Interviewer: The target is a bacterial haloacid dehalogenase: MLQAKERAILHHVMFDVDGTLVRSYELDENCYLEAVYEVLGHHLDTDWTKYSYISDAGILEQHIIENGLDAEGESIRAEVKEVFTSKIACRLKNNPAQQVPGAAKFITELRRLENLSLSVATGGWYETALMKLESAAIDISGIPIASSNNHFSRIEIMKIAKEKAVGKIKVPCTYFGDGEWDKMACEELGYNFVLVGNRTRHDQNIMDFKNAKQAMEYIGL

The starting minibinder is: MIIFEGVELNKRQARKVERIAERYKDKDPAKYKRTLNAFLKGHRKDLAQDAEEKATGKKYSKRNEE

Backbone model:
Amino acid sequence: MLQAKERAILHHVMFDVDGTLVRSYELDENCYLEAVYEVLGHHLDTDWTKYSYISDAGILEQHIIENGLDAEGESIRAEVKEVFTSKIACRLKNNPAQQVPGAAKFITELRRLENLSLSVATGGWYETALMKLESAAIDISGIPIASSNNHFSRIEIMKIAKEKAVGKIKVPCTYFGDGEWDKMACEELGYNFVLVGNRTRHDQNIMDFKNAKQAMEYIGL
Amino acid sequence: MIIFEGVELNKRQARKVERIAERYKDKDPAKYKRTLNAFLKGHRKDLAQDAEEKATGKKYSKRNEE
């Protein structure tokens, strides 16, 4: 009896974007704050510990609710996203984004592995995530992506990204991220977390992707 | 720039105030006042904070910076 032609997927590897693949925190934060100010005249509270969902959609939603602006919520969400996207495009035109060193090469190496499935899960909006990746010369063609467009919860975004890539198949998942909330999300989901950079503490840590060997070892390859 | 109820508004913000009025001012005056006040509250808070910074020399950061 001949099996279906599917290759066995033995591992799923998922990447965050900002701070993980692209050096984009300052770009993102500045444009987001500017967009909220341009639309509302509000200085967004940047104490991220006060937000239930640290994603582009989640932060904005909480700000809208806490400021009693629910009646205008739909228009505010549309306008902030539009202005934010325009500001990102403008900044990237003048100063192309820089990848976290070795990120594009590492993804290219992973694409060659037949039993590995890839995805991207970002708290950012889809349109700006693609702009940043393209500007940084990181090609994710054919790699499923989930974003703030899909859900405001990072945990739900991560579930959606994995489902887009492998459906309901149970495979081990390694997630590359850069923050404490990434670590906490992985603990809840049962994903193997690899820290990129030094924004928090974790045993499995790389500073960047220049030494792909260490990153592969943390995946278990 | 437009001065509205003591705050400076940019073109987009001024247009939003206008649209809030178009939607609610005649149809639901209570909702108009709540929505307008909610919109302007951040501007008024920032004006008071700027005045305090000038008077005391203390800096405030909306971006949670020291």
């Amino acid at each position: 009896m001949l099996q279906a032609k599917e290759r066995a997927i033995l591992h799923h590897v998922m990447f965050d974007v900002d701070g993980t693949l692209v050096r984009s925190y300052e770009l993102d934060e500045n444009c987001y704050l500017e967009a909220v100010y341009e639309v509302l005249g509000h200085h967004l509270d940047t104490d991220w510990t006060k937000y239930s969902y640290i994603s582009d959609a989640g932060i904005l939603e909480q700000h809208i609710i806490e400021n009693g602006l629910d009646a205008e919520g739909e228009s505010i969400r549309a306008e902030v996203k539009e202005v934010f996207t325009s500001k990102i495009a403008c900044r990237l035109k003048n100063n192309p984004a820089q990848q976290v060193p070795g990120a594009a090469k590492f993804i290219t190496e992973l694409r060659r592995l037949e039993n590995l499935s890839l995805s991207v899960a970002t708290g950012g909006w889809y349109e700006t995530a693609l702009m940043k990746l393209e500007s940084a010369a990181i090609d994710i063609s054919g790699i499923p992506i989930a974003s703030s467009n899909n859900h405001f919860s990072r945990i739900e975004i991560m579930k959606i990204a994995k489902e887009k890539a492998v459906g309901k198949i149970k495979v081990p998942c390694t997630y590359f991220g850069d923050g404490e909330w990434d670590k906490m999300a992985c603990e809840e989901l049962g994903y193997n977390f690899v820290l990129v950079g030094n924004r928090t503490r974790h045993d499995q840590n790389i500073m960047d992707f220049k030494n792909a060997k260490q990153a592969m070892e943390y995946i278990g390859l | 720039m437009i001065i509205f109820e003591g705050v400076e508004l940019n073109k987009r913000q001024a247009r939003k105030v206008e649209r809030i009025a178009e939607r609610y001012k005649d149809k639901d005056p209570a909702k108009y006042k709540r929505t307008l006040n909610a919109f302007l509250k951040g501007h008024r808070k920032d004006l008071a904070q700027d005045a305090e910074e000038k008077a005391t020399g203390k800096k405030y950061s909306k971006r949670n910076e020291e």

Designer: All structures and binding effects discussed here are predicted, not measured.

Interviewer: Do Arg23→Asn and Phe39→Thr together make this a better binder?

Designer: No, a worse one, by prediction. Arg23 in the binder's helix 1 forms a salt bridge with target Glu72, while Phe39 in helix 2 rests against target Leu40. Shorter side chains may not reach, but the variant cannot be placed reliably, and neither substitution can be blamed alone. The parent sequence, meaning the best so far, stays.

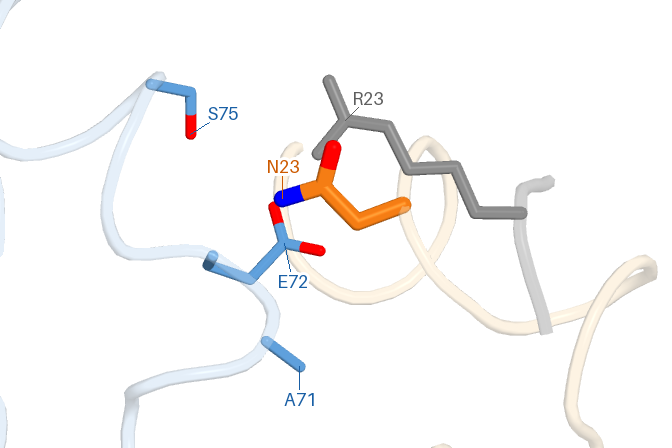
Arg23→Asn near target Glu72 and Ser75, overlaid on the parent's pose, with the old side chain gray, the new orange and target residues blue. The close-ups each come from a single predicted structure, whose polar contacts are dashed; the text counts only contacts that most of the models share.

Interviewer: Does Arg63→Leu weaken or strengthen association with the target?

Designer: It weakens it in the model and is dropped. Arg63, in a binder loop, only grazes target Leu33, and the variant's placement is uncertain, so the contacts don't explain the loss.

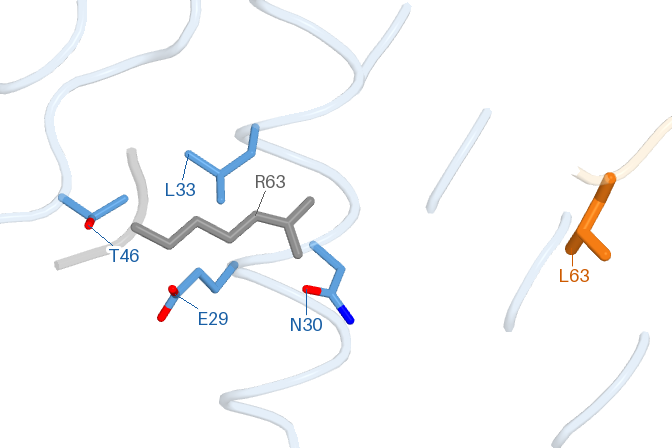
Arg63→Leu on the parent's pose, near target Asn30 and Leu33.

Interviewer: Is binding lost with Ala38→Thr?

Designer: No, predicted binding is roughly preserved. Ala38 in helix 2 sits against target Leu69. How the larger threonine fits is unclear, as this design has no dependable pose. Alanine stays.

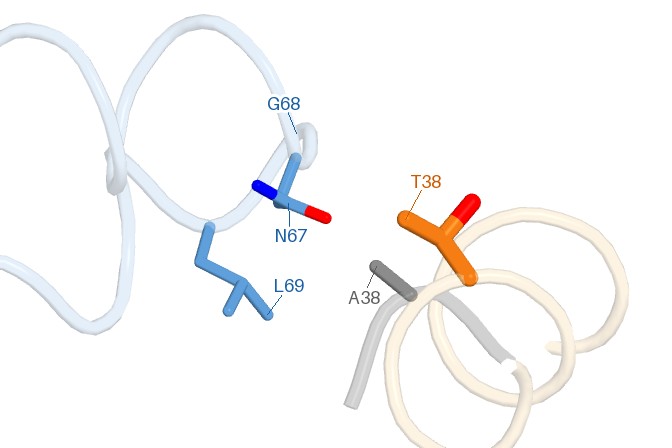
Ala38→Thr beside target Asn67, Gly68 and Leu69.

Interviewer: Do Lys16→Arg and Tyr24→Met make a better binder?

Designer: Yes, a far better one, as predicted. In helix 1, Arg16 keeps lysine's hydrogen bond to target Ser75 and salt bridge to Glu79, adds a bridge to Glu72, and lies against Ser75 and Ile76. Its broad guanidinium group probably helps span the glutamates. Met24 trades tyrosine's hydrogen bond to target Glu72 for packing. Both enter the parent sequence, though this design cannot separate their effects.

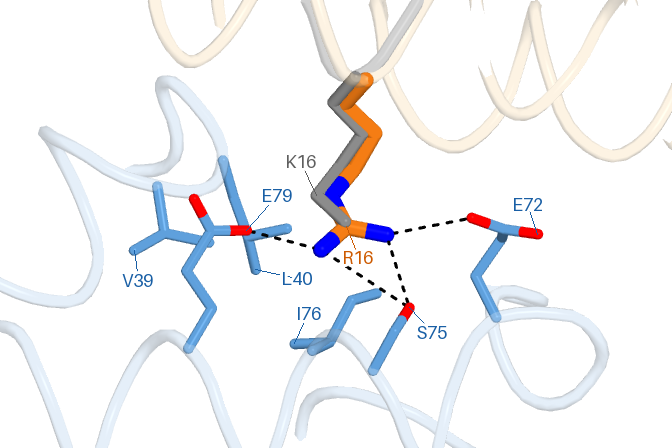
Lys16→Arg among target Glu72, Ser75, Ile76 and Glu79.

Interviewer: Does the binder's His43→Arg weaken or strengthen the association?

Designer: It strengthens the modelled association. This helix 2 position still packs against target Gly41, and arginine adds a hydrogen bond to target Tyr37, plausibly through its longer reach. Arg43 is carried forward.

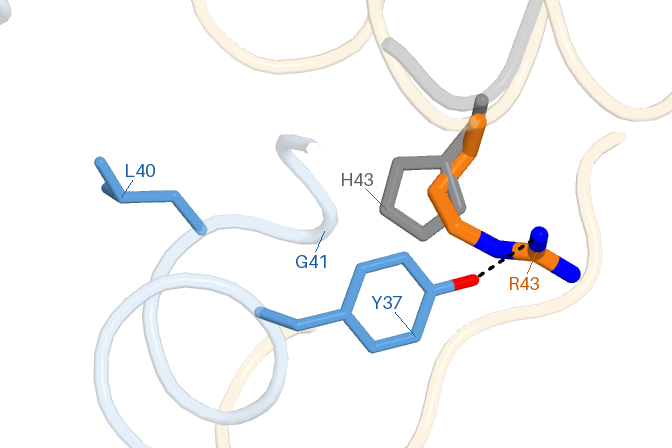
His43→Arg with target Tyr37, Leu40 and Gly41.

Interviewer: Is binding lost with Arg12→Asn?

Designer: Yes, predicted binding declines sharply. Arg12 in helix 1 pairs with target Glu38 and Glu79 and lies against Val39 and Val83. The variant has no reliable pose, but short, neutral asparagine cannot form those salt bridges. Arg12 stays.

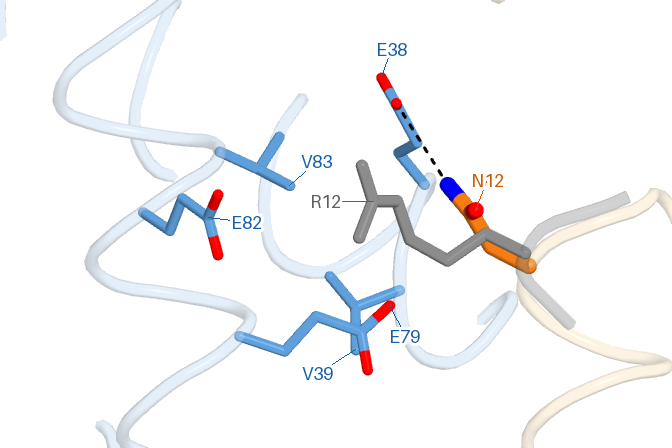
Arg12→Asn among target Glu38, Val39, Glu79 and Val83.

Interviewer: Does Asn64→Leu improve the binder?

Designer: No, it is predicted to be much the same. This loop residue exchanges contact with target Leu33 for Glu34 and Tyr37, apparently an even trade. The parent sequence keeps asparagine.

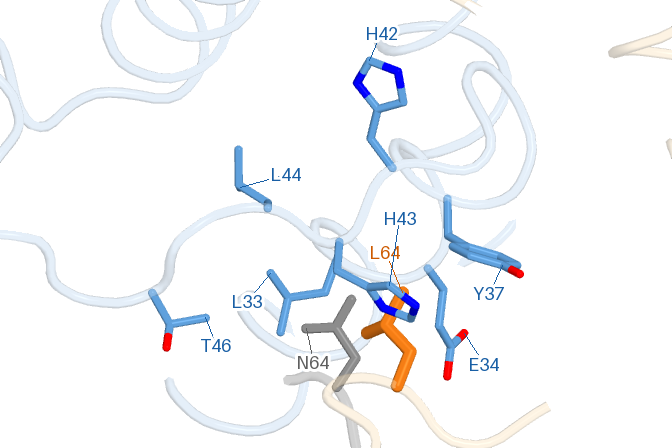
Asn64→Leu near target Leu33, Glu34 and Tyr37.

Interviewer: Does Gln13→Ser weaken or strengthen the association?

Designer: It greatly weakens the computed association. Gln13 in helix 1 hydrogen-bonds to the target backbone at Tyr37 and Glu38 and leans on Leu40. Serine is probably too short for that, although its placement is uncertain. Gln13 stays.

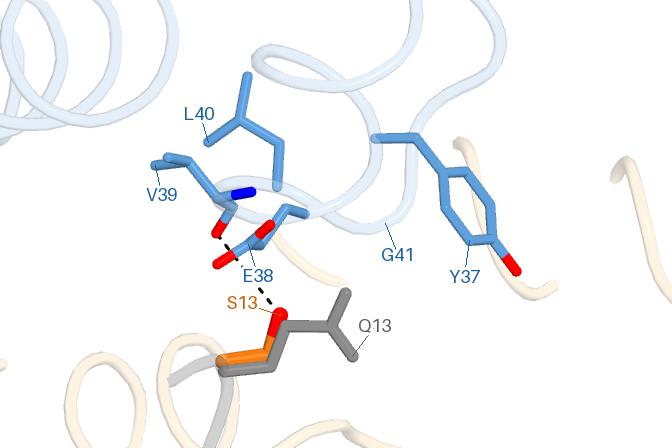
Gln13→Ser beside target Tyr37, Glu38 and Leu40.

Interviewer: Is binding lost with Asn64→Lys?

Designer: Yes, modelled binding falls steeply, so asparagine remains. Lysine gives up the contact with target Leu33 and finds no stable partner. Binder Asp46 also loses its hydrogen bonds to target Tyr37 and His43, so the harm may be indirect.

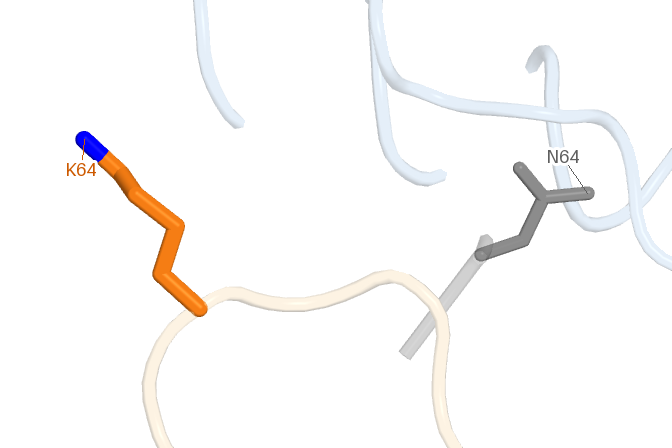
Asn64→Lys with the parent overlaid on the new pose and no target residue close enough to draw.

Interviewer: Do Arg12→Asn and Arg16→Gly make a better binder?

Designer: No, a far worse one, by prediction, and neither is kept. No trustworthy pose emerges, but the design removes positive charges facing target Glu38, Glu72 and Glu79. Glycine may also destabilize helix 1.

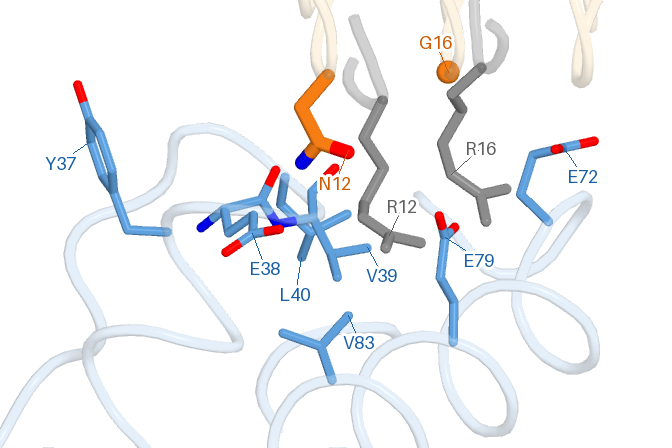
Arg12→Asn and Arg16→Gly on the parent's pose, near target Glu38, Glu72 and Glu79.

Interviewer: Do Arg16→Asn and Ile20→Asp weaken or strengthen the association?

Designer: They weaken it greatly in the model, and both are dropped. The binder sits differently: Asn16 meets target Val39 and Leu40, while Asp20 hydrogen-bonds to target His42. Ile20 in the parent's helix 1 rests against target Glu72, so adding an acid there while removing Arg16's charge may make the original pose unfavorable.

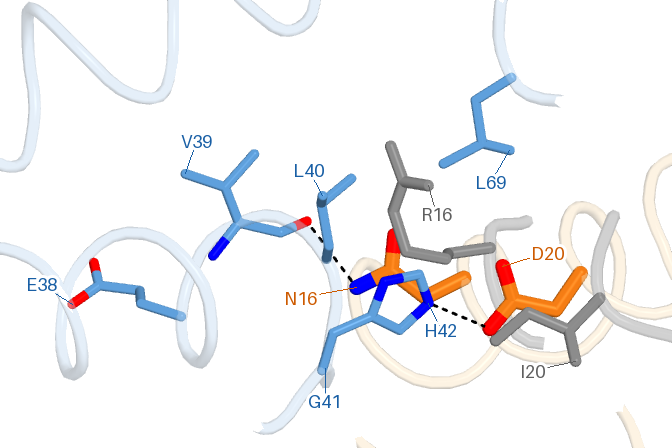
Arg16→Asn and Ile20→Asp near target Val39, Leu40 and His42, with the parent overlaid on the new pose.

Interviewer: Is binding lost with Arg12→Glu?

Designer: Yes, a large decline is predicted. The pose changes, and Glu12 holds no lasting target contact. Target Glu38 and Glu79 presumably repel it where they attract arginine, which stays.

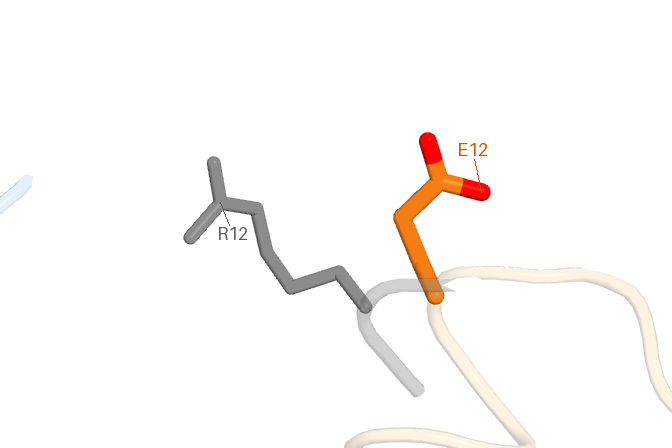
Arg12→Glu with the parent overlaid on the new pose and no target residue within drawing range.

Interviewer: Does Phe39→Leu make a better binder?

Designer: No, predicted binding is about the same. Leucine keeps the packing against target Leu40 and the backbone hydrogen bond to target His42, suggesting the aromatic ring is dispensable. The parent sequence retains Phe39.

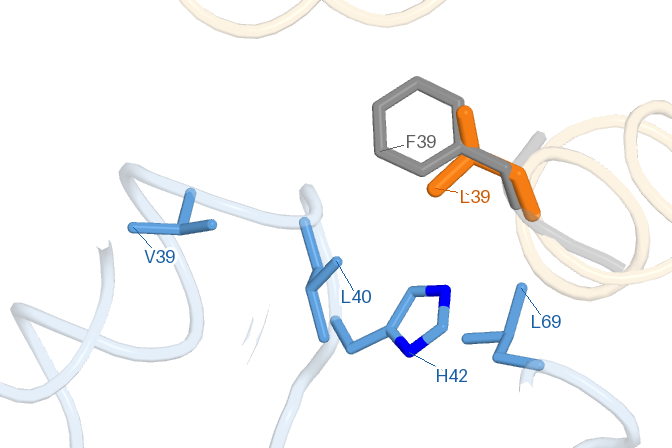
Phe39→Leu beside target Leu40, His42 and Leu69.

Interviewer: Does Arg16→Lys weaken or strengthen the association?

Designer: It sharply weakens the predicted association. Lysine holds target Ser75 and Glu79 but loses the Glu72 salt bridge and the packing against Ser75 and Ile76. With binder Met24 unchanged, this isolates arginine's value: positive charge alone seems insufficient. Arg16 stays.

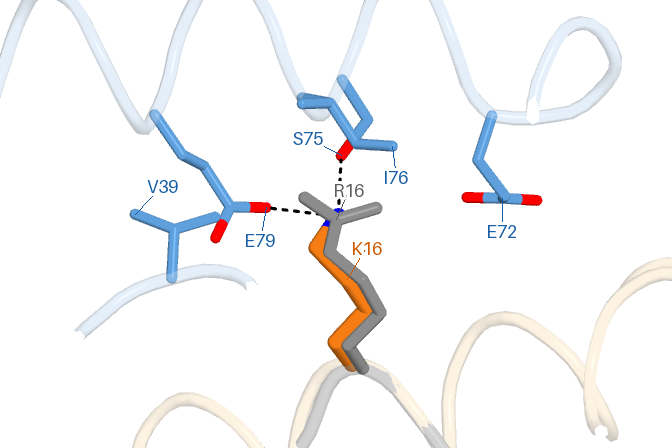
Arg16→Lys among target Glu72, Ser75, Ile76 and Glu79.

Interviewer: Is binding lost with Asp46→Gly?

Designer: No, a gain is predicted, and Gly46 joins the parent sequence. Asp46 in helix 2 hydrogen-bonds to target Tyr37 and His43, whereas glycine only brushes target Gly41 and His43. However, binder Arg43 gains a hydrogen bond to the target's Gly41 backbone, and binder Gln49 meets target His43. Removing the side chain may let the helix settle more favorably, even though binder Phe39 loses its backbone bond to target His42.

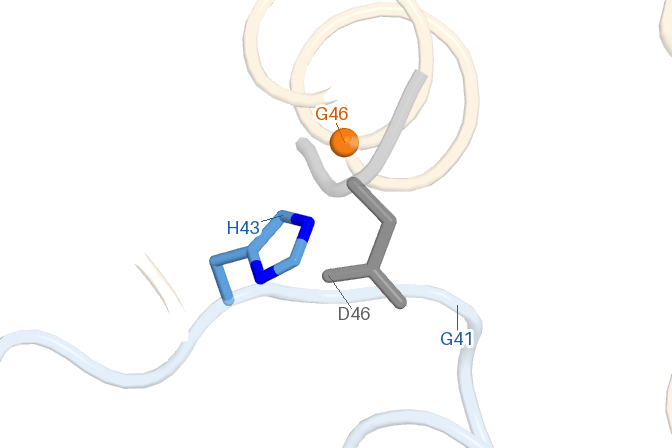
Asp46→Gly near target Gly41 and His43, with the parent overlaid on the new pose.

Interviewer: Do Gln13→His and Arg16→Phe improve the binder?

Designer: No, it is predicted to be far worse, so neither is kept. His13 still bonds to the target backbone, now at Glu38 and Gly41. Phe16 lies against target Glu72 and Ile76 but cannot form salt bridges. That is a likely cause, though histidine may contribute.

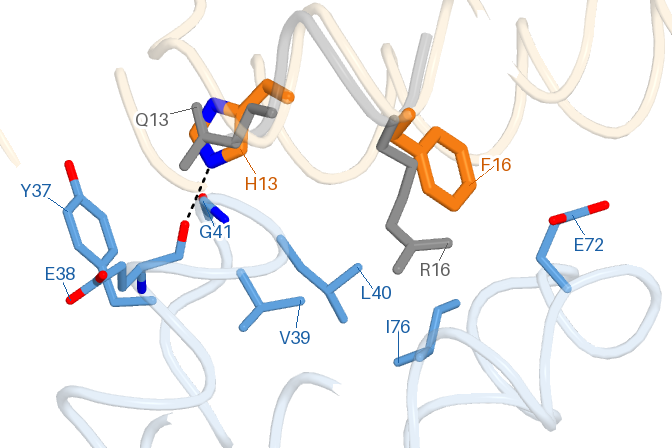
Gln13→His and Arg16→Phe with target Glu38, Gly41, Glu72 and Ile76.

Interviewer: With Gly46 in place, does Asn64→Lys weaken or strengthen the association?

Designer: It does neither appreciably in the model, and Asn64 stays. Neither residue holds on to the target here. The same substitution is costly alongside binder Asp46, so its effect seems to depend on the surrounding interface.

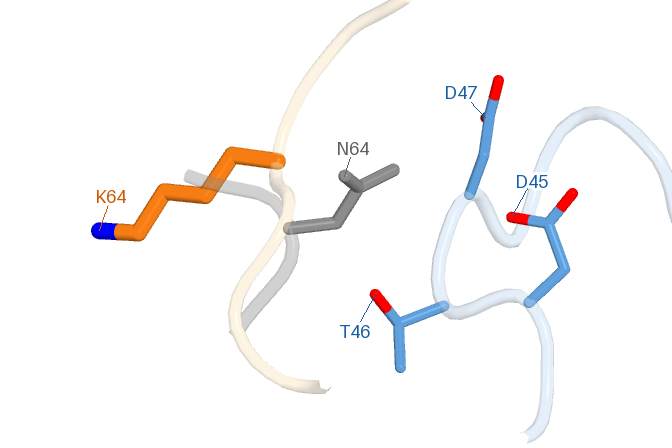
Asn64→Lys near target Asp45, Thr46 and Asp47.

Interviewer: Is binding lost with Arg19→Phe?

Designer: No, computed binding is essentially preserved. Arg19 in helix 1 merely skims target Ser75, and phenylalanine just reaches target Glu72, suggesting a peripheral position. Arginine is retained.

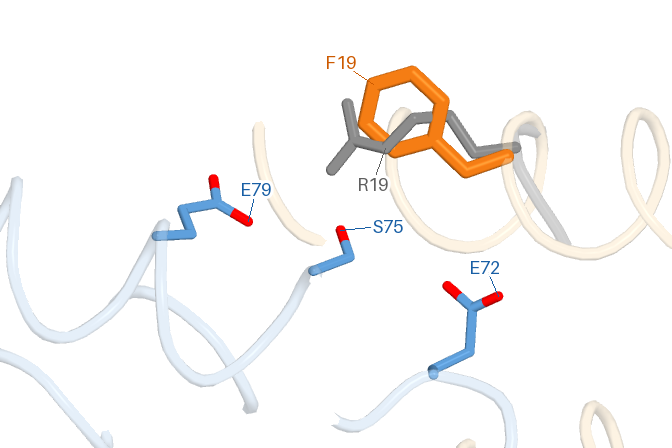
Arg19→Phe near target Glu72, Ser75 and Glu79.

Interviewer: Which design is best overall?

Designer: The one combining Lys16→Arg, Tyr24→Met, His43→Arg and Asp46→Gly. It has a confidently modelled interface and is predicted to bind far better than the start.

Its sequence is: MIIFEGVELNKRQARRVERIAERMKDKDPAKYKRTLNAFLKGRRKGLAQDAEEKATGKKYSKRNEE

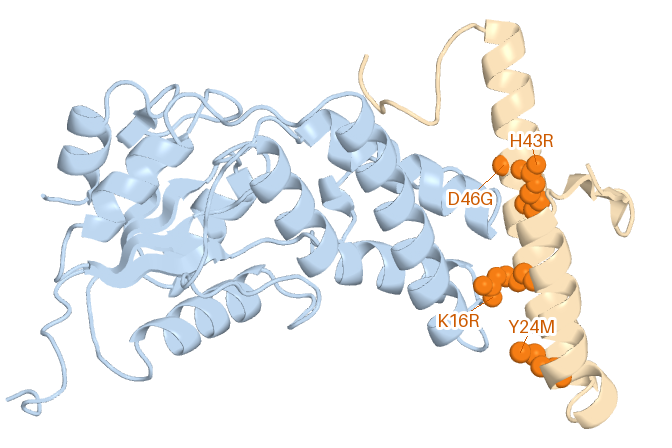
The final complex, with the target pale blue, the binder pale orange and side chains differing from the start as orange spheres.

Interviewer: What does this target want from a binder?

Designer: The predictions favor arginines at binder positions 12 and 16, combining charge with packing across target Glu38, Glu72 and Glu79, and glutamine at 13 to reach the target backbone. Binder Ile20, Arg23 and Met24 gather around target Glu72, though their individual contributions are unresolved. On helix 2, the predictions favor a hydrophobic side chain at 39 against target Leu40, arginine at 43 toward target Tyr37, and glycine over aspartate at 46.

They disfavor shortening residues 12 or 13, reversing the charge at 12, and replacing Arg16, even with lysine. Position 19 appears more forgiving, but sparse contact is no guarantee of tolerance: leucine at 63 lowers predicted binding, as does lysine at 64 when Asp46 is present.